User: The target is immunity protein 53 of a polymorphic toxin system: MLTNKPLRGYWCECWTEDLSDGMQWPALRASFDAYSAPQADRWVAVTLRTISPALDPDASDQAWAWLYQGRITTRQALMRAEPCAVTVAQDQTRITWTIRPVLFLPLAHRQGPELPPCTQEFKPGTPHASD

The starting nanobody is: QVQLQESGGGLVQAGGSLRLSCAASGSTSSINIMGWYRQAPGKEREFVAGITSYDAPFYADSVKGRFTISRDNDTVYLQMNSLKPEDTAVYYCAARSQNVANPPDVKDYWGQGTQVTVSS

Predicted starting complex, target first:
Amino acid sequence: MLTNKPLRGYWCECWTEDLSDGMQWPALRASFDAYSAPQADRWVAVTLRTISPALDPDASDQAWAWLYQGRITTRQALMRAEPCAVTVAQDQTRITWTIRPVLFLPLAHRQGPELPPCTQEFKPGTPHASD
Amino acid sequence: QVQLQESGGGLVQAGGSLRLSCAASGSTSSINIMGWYRQAPGKEREFVAGITSYDAPFYADSVKGRFTISRDNDTVYLQMNSLKPEDTAVYYCAARSQNVANPPDVKDYWGQGTQVTVSS
Repeated sequence: MLTNKPLRGYWCECWTEDLSDGMQWPALRASFDAYSAPQADRWVAVTLRTISPALDPDASDQAWAWLYQGRITTRQALMRAEPCAVTVAQDQTRITWTIRPVLFLPLAHRQGPELPPCTQEFKPGTPHASD
Repeated sequence: QVQLQESGGGLVQAGGSLRLSCAASGSTSSINIMGWYRQAPGKEREFVAGITSYDAPFYADSVKGRFTISRDNDTVYLQMNSLKPEDTAVYYCAARSQNVANPPDVKDYWGQGTQVTVSS
């Protein structure tokens, strides 16, 4: 059993949808671990500013409406531990940033190939495996 | 390997409701999104709804406001309300494992499908 307290934070993702092709999944483009609400909404703000030169006028207006006003509302919701999403749409593309409050566990986030259930030894055979 | 087991399809009158379920088993830790596709006779399979491992939902515009996707651990549910005859299709549970590498590693998994029929 691991001893550290869970760390409160926010799991952030950027997803895109190709609306011209109904067979496509939403595609994961990026993810980010934030440990405060300002860090989470800043990540979205930076990515919106980065793509803004490529946006058409309607999509650019959506992005700047969030940057100037929606960001404040998002920050307040995140401080209340509420999930948030920011969406910008351009013709047949939709980009969604999601921010979800989470508890980060130090070892629970090692979700690649599972290490053996040994508690502290690097020998995998320690029989701890039954719950 | 991920196995997907669907349930909950059937026949319902227009305006009615159904709830689909999909249980995932096997190597599920890398799944980023689970959800539903549908295929009506003579049409291509289309995305309906998906939910990420962190419970962020996505919906096709044609079902937004009528369908609700939710997740409890490795089981995903699709609540379908206000059903219309054009919702008639085989509904497939699907899951995607993807990383953000360049190029990304992508693996898709599919259920066997469950028939939903909406009568007028």

How does it sit?

Model: All structures and binding effects here are computed, not measured. Numbering runs sequentially along each chain.

The nanobody covers several target strands and the loop from G22 to P26. Its I33, Y37, F47, A94 and R96 surround target W25, while its I33, T52 and F58 meet target W15. Binder D61 forms a salt bridge with target R94.

User: What does the first round, Y54Q in CDR2, do?

Model: Predicted affinity is higher, and this becomes the baseline for further substitutions. Tyrosine lies against target W11, R100 and V102. Glutamine trades V102 for E13, keeps a backbone hydrogen bond to R100, and adds hydrogen bonds to target T98 and the W11 backbone, which probably explain the gain.

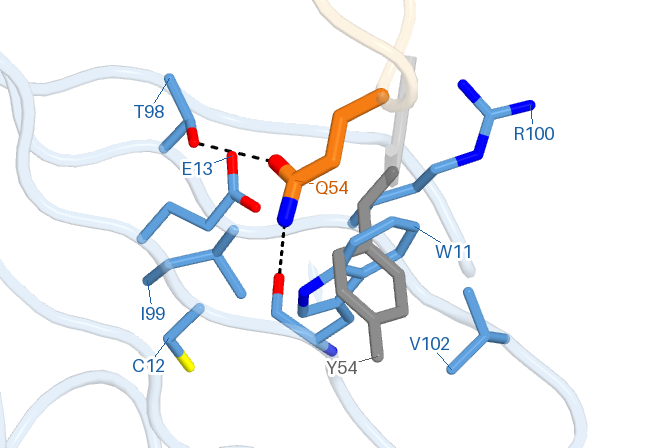
Y54Q near target W11, E13, T98 and R100, with the old side chain gray, the new orange and the target blue. Throughout, dashed lines are the polar contacts of just the one model drawn; the discussion ignores those that don't recur across predictions.

User: And V100L in CDR3?

Model: Computed binding goes up, so it stays. In the baseline, valine has no stable contact, whereas leucine reaches target L28, R29, A30 and S31. Its extra carbon may let it bury more surface.

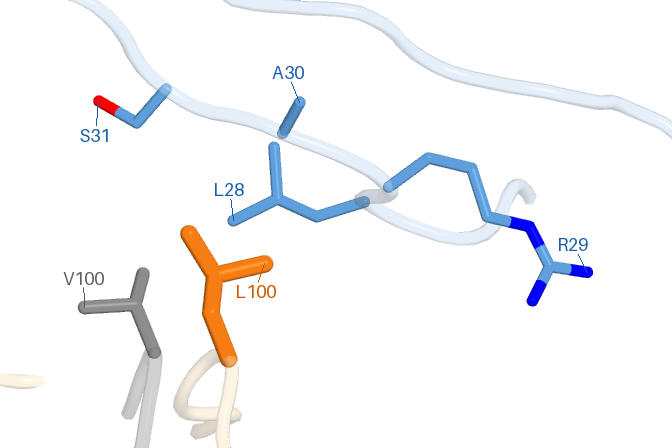
V100L beside target L28 through S31.

User: What about S53L in CDR2?

Model: It is predicted to be neutral and is not kept. Serine only grazes target W11 and leucine rests against it, but binder N32 loses target W15, possibly cancelling the gain.

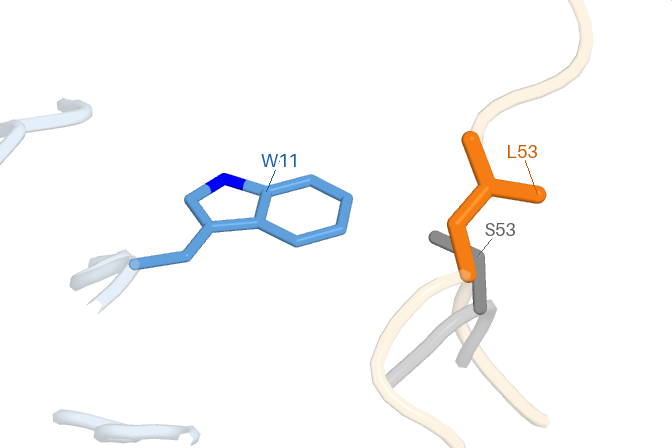
S53L beside target W11.

User: How does R96W in CDR3 fare?

Model: It is predicted to bind far more weakly and is dropped. Arginine lies against target W25, while the variant cannot be placed reliably. A rigid indole may not fit where a flexible chain does.

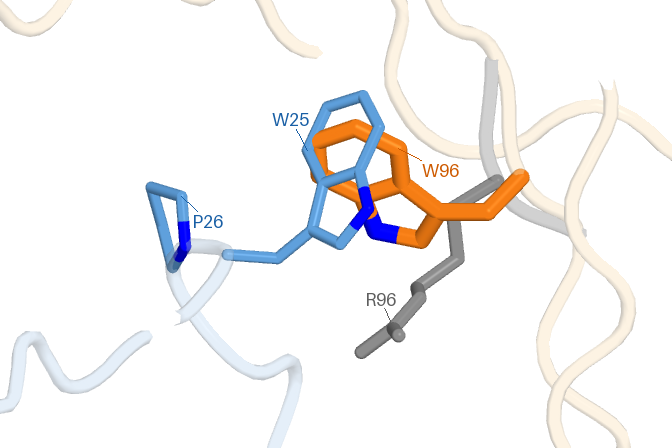
R96W overlaid on the earlier pose, near target W25 and P26.

User: What about reverting with Q54Y?

Model: It comes out behind in the prediction, so glutamine stays. Tyrosine still touches target W11 and R100 but loses E13 and the hydrogen bonds to T98 and the W11 backbone, supporting the value of those polar contacts.

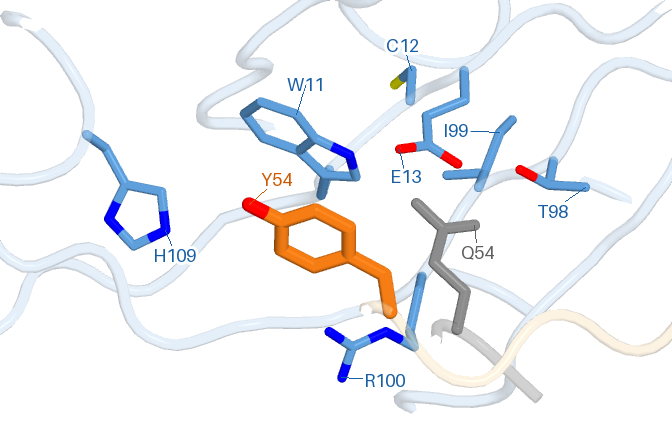
Q54Y near target W11, E13, T98 and R100.

User: And F58N in CDR2?

Model: Computed binding drops sharply, and the baseline stands. Phenylalanine spans target W15, E17, P26 and T96; with asparagine, no dependable binding arrangement emerges. A small amide probably cannot replace that broad nonpolar face.

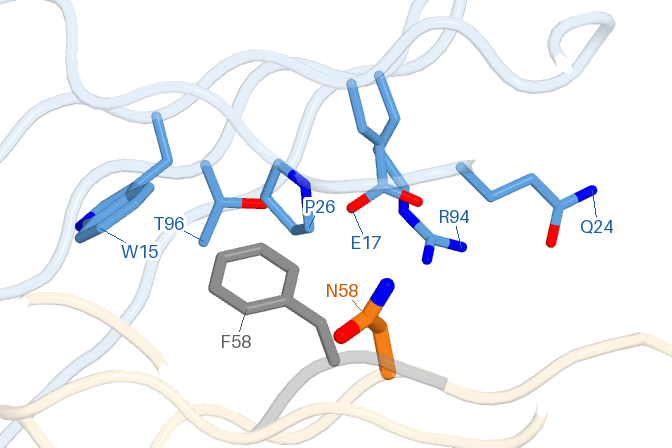
F58N near target W15, E17, P26 and T96.

User: What does A94F in CDR3 do?

Model: It is predicted to be strongly deleterious, so alanine stays. Its methyl already touches target W25, suggesting little room for a ring, though the variant's placement is too uncertain to confirm a clash.

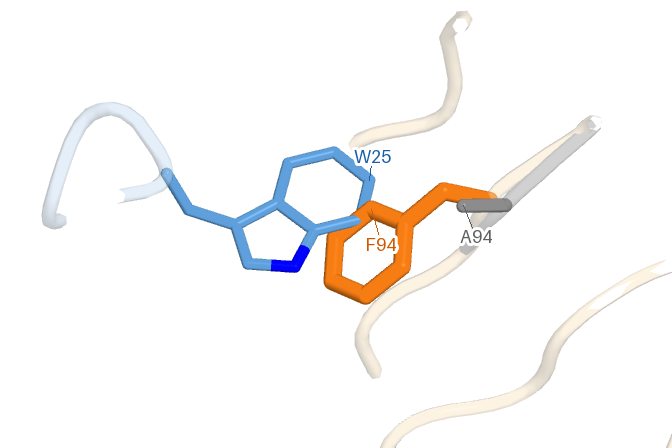
A94F overlaid on the earlier pose, beside target W25.

User: And A56F in CDR2?

Model: This variant is predicted to bind more tightly and becomes the baseline. Alanine touches only target T98, while phenylalanine also covers A85 and T96. Their methyl groups plausibly suit the ring, outweighing binder F58's lost contact with target T96.

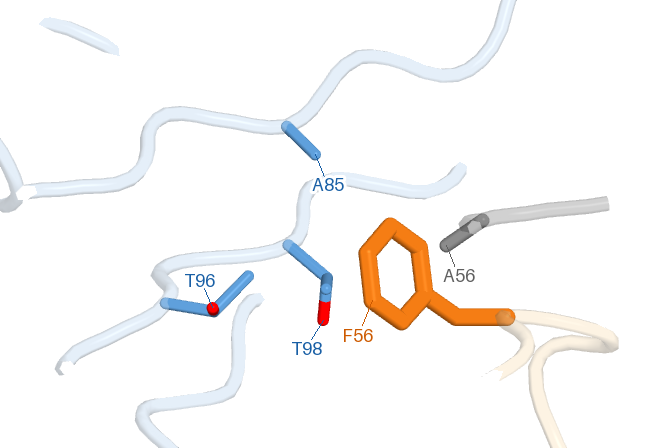
A56F beside target A85, T96 and T98.

User: What about N99D in CDR3?

Model: Predicted affinity is about the same, so the baseline holds. Neither residue engages the target consistently, leaving the new charge without a steady partner.

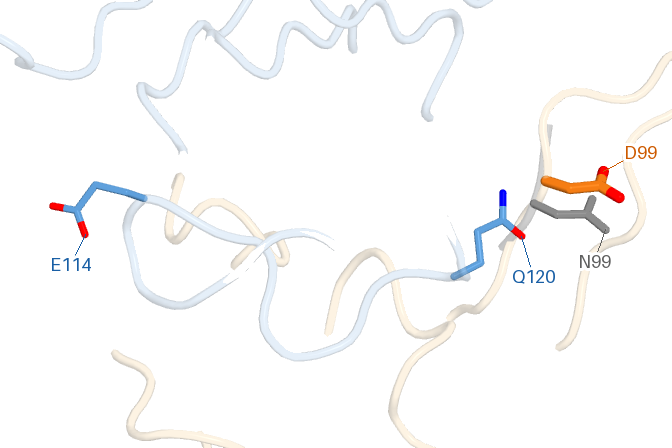
N99D with target E114 and Q120.

User: And S29R in CDR1?

Model: It comes out level in the prediction and is not adopted. The nanobody shifts, but neither serine nor arginine makes a lasting target contact.

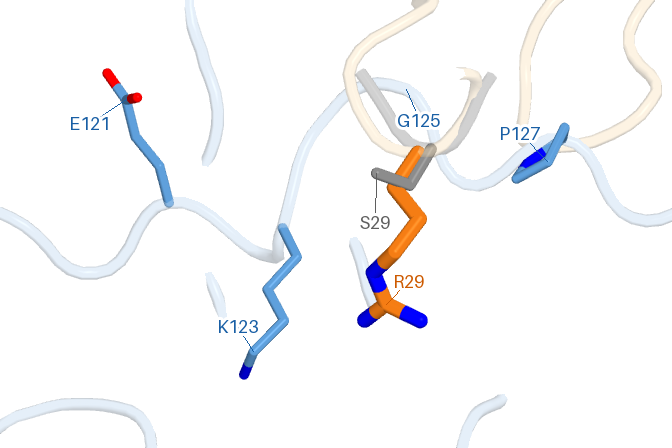
S29R with target E121, K123, G125 and P127.

User: How does I33R in CDR1 fare?

Model: Predicted affinity is much lower, so isoleucine stays. It fits against target W15, W25 and P26. Arginine keeps both tryptophans and hydrogen-bonds to the P26 backbone, but binder N32 loses target W15, binder F47 loses target W25, and binder Y37's hydrogen bond moves off the W25 backbone to its side chain. Although binder R45 gains target M23, a long, charged residue probably disrupts this nonpolar cluster.

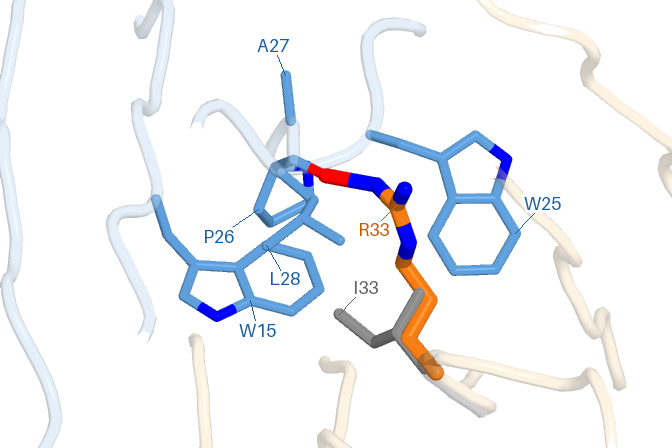
I33R near target W15, W25 and P26.

User: What does F58L do?

Model: Computed binding goes down, and it is dropped. Of phenylalanine's target partners W15, E17 and P26, leucine retains only P26. New contacts from binder E46 to target G22 and binder Y59 to target R94 apparently cannot compensate. Hydrophobicity alone seems insufficient without the ring's reach.

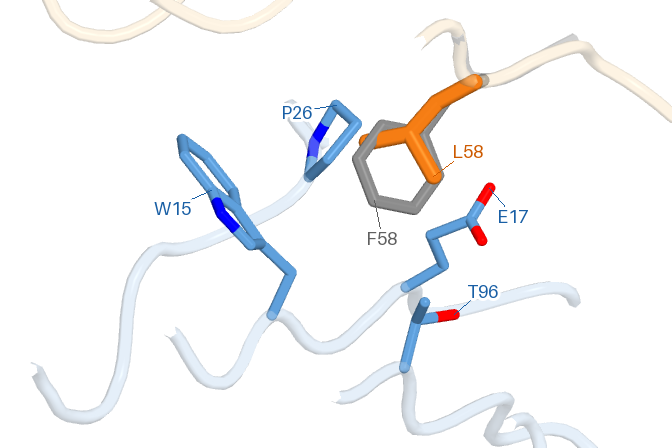
F58L near target W15, E17, P26 and T96.

User: And R96T?

Model: The substitution is predicted to be neutral, and arginine stays. Threonine replaces packing against target W25 with a hydrogen bond. Binder F58 regains target T96, while binder Y37 loses its bond to the W25 backbone. A positive charge thus seems unnecessary here, and tryptophan's problem is more likely its bulk.

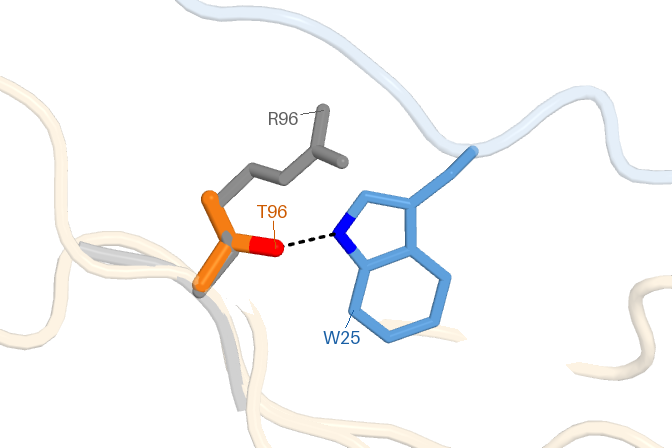
R96T beside target W25.

User: What about Q98S in CDR3?

Model: Computed binding hardly changes, and the baseline stands. Serine loses glutamine's hydrogen bond to the target L28 backbone. That bond may add little because water can satisfy the same groups.

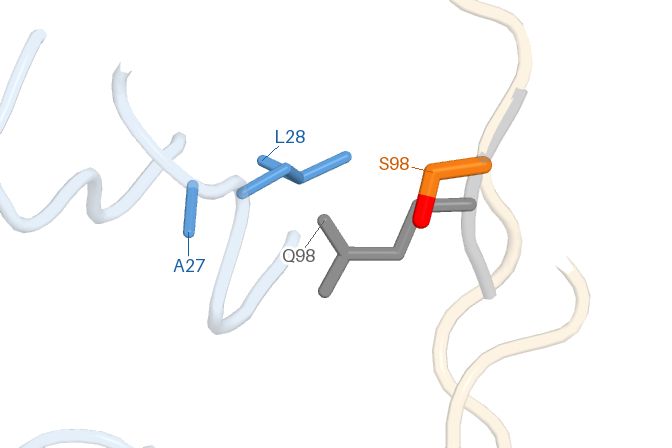
Q98S beside target A27 and L28.

User: And T52M in CDR2?

Model: It is predicted to bind more weakly and is not kept. Threonine touches target W15; methionine also reaches P26, but the nanobody shifts. Binder Y37 and F47 lose hydrogen bonds to the backbones of target W25 and G22, respectively, and F47 leaves target P26. The longer chain may pry the framework off this loop, despite new contacts from binder S53 and D55 around target R100.

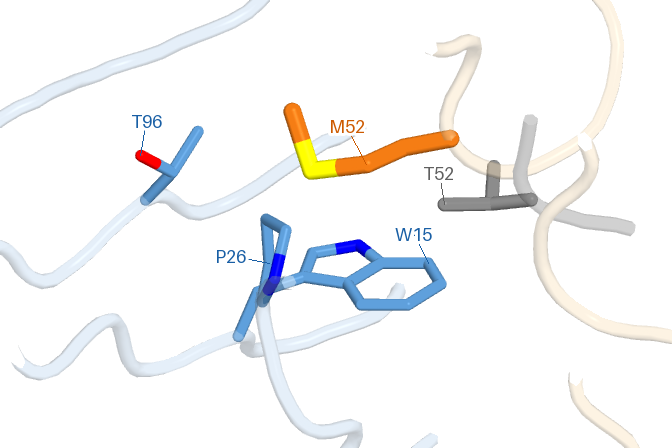
T52M near target W15, P26 and T96.

User: What does I31P in CDR1 do?

Model: Predicted affinity is essentially unchanged, so isoleucine remains. Neither residue holds a target contact. Binder F58 and Q98 gain packing against target T96 and L28, respectively, without evident benefit.

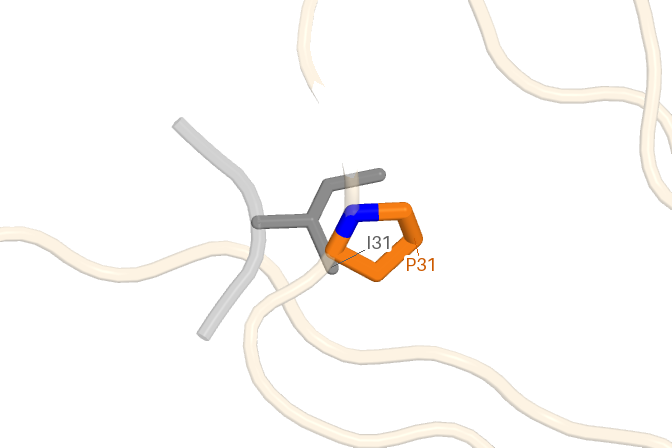
I31P, with no target residue close enough to draw.

User: And F58N on the current baseline?

Model: It again comes out far behind in the prediction and is dropped. Asparagine hydrogen-bonds to target E17 but gives up the ring's packing against W15, E17 and P26. The nanobody shifts, picking up target Q24 and C84, while binder F56 loses target T96 and binder D61 loses its salt bridge. One hydrogen bond seems a poor exchange for the ring.

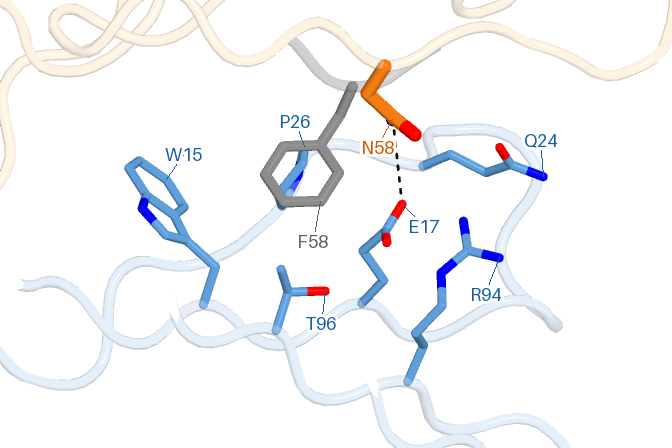
F58N near target W15, E17, P26 and R94.

User: Which design is best overall?

Model: The one carrying Y54Q, A56F and V100L, which has a confidently modelled interface and is predicted to bind far more tightly than the start: QVQLQESGGGLVQAGGSLRLSCAASGSTSSINIMGWYRQAPGKEREFVAGITSQDFPFYADSVKGRFTISRDNDTVYLQMNSLKPEDTAVYYCAARSQNLANPPDVKDYWGQGTQVTVSS

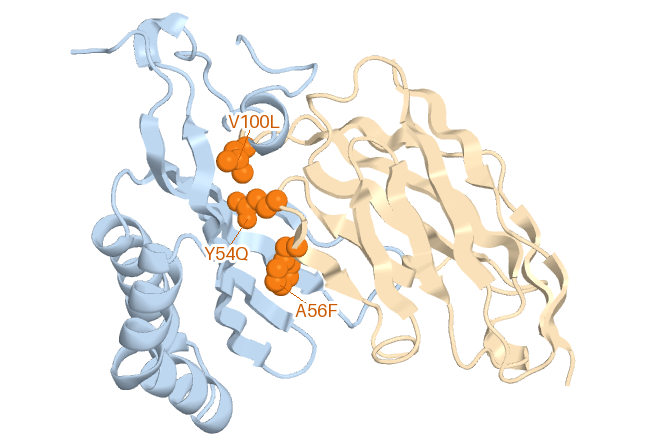
The final complex, with the target pale blue, the binder pale orange and substituted side chains as orange spheres.

User: What does this target want from a binder?

Model: The predictions favor a snug, largely nonpolar core around target W15, W25 and P26. On the binder, that means aromatic F58, hydrophobic I33 and compact T52 and A94, with Y37 and F47, neither varied here, holding the target loop. Binder position 96 tolerates arginine or threonine.

The predicted gains lie around that core, on the target's strands: a hydrogen-bonding glutamine at binder position 54, phenylalanine at 56 and leucine at 100. The predictions disfavor losing the ring at 58, arginine at 33, a long chain at 52 and bulky aromatics at 94 or 96. The substitutions tried at 29, 31, 53, 98 and 99 make little computed difference.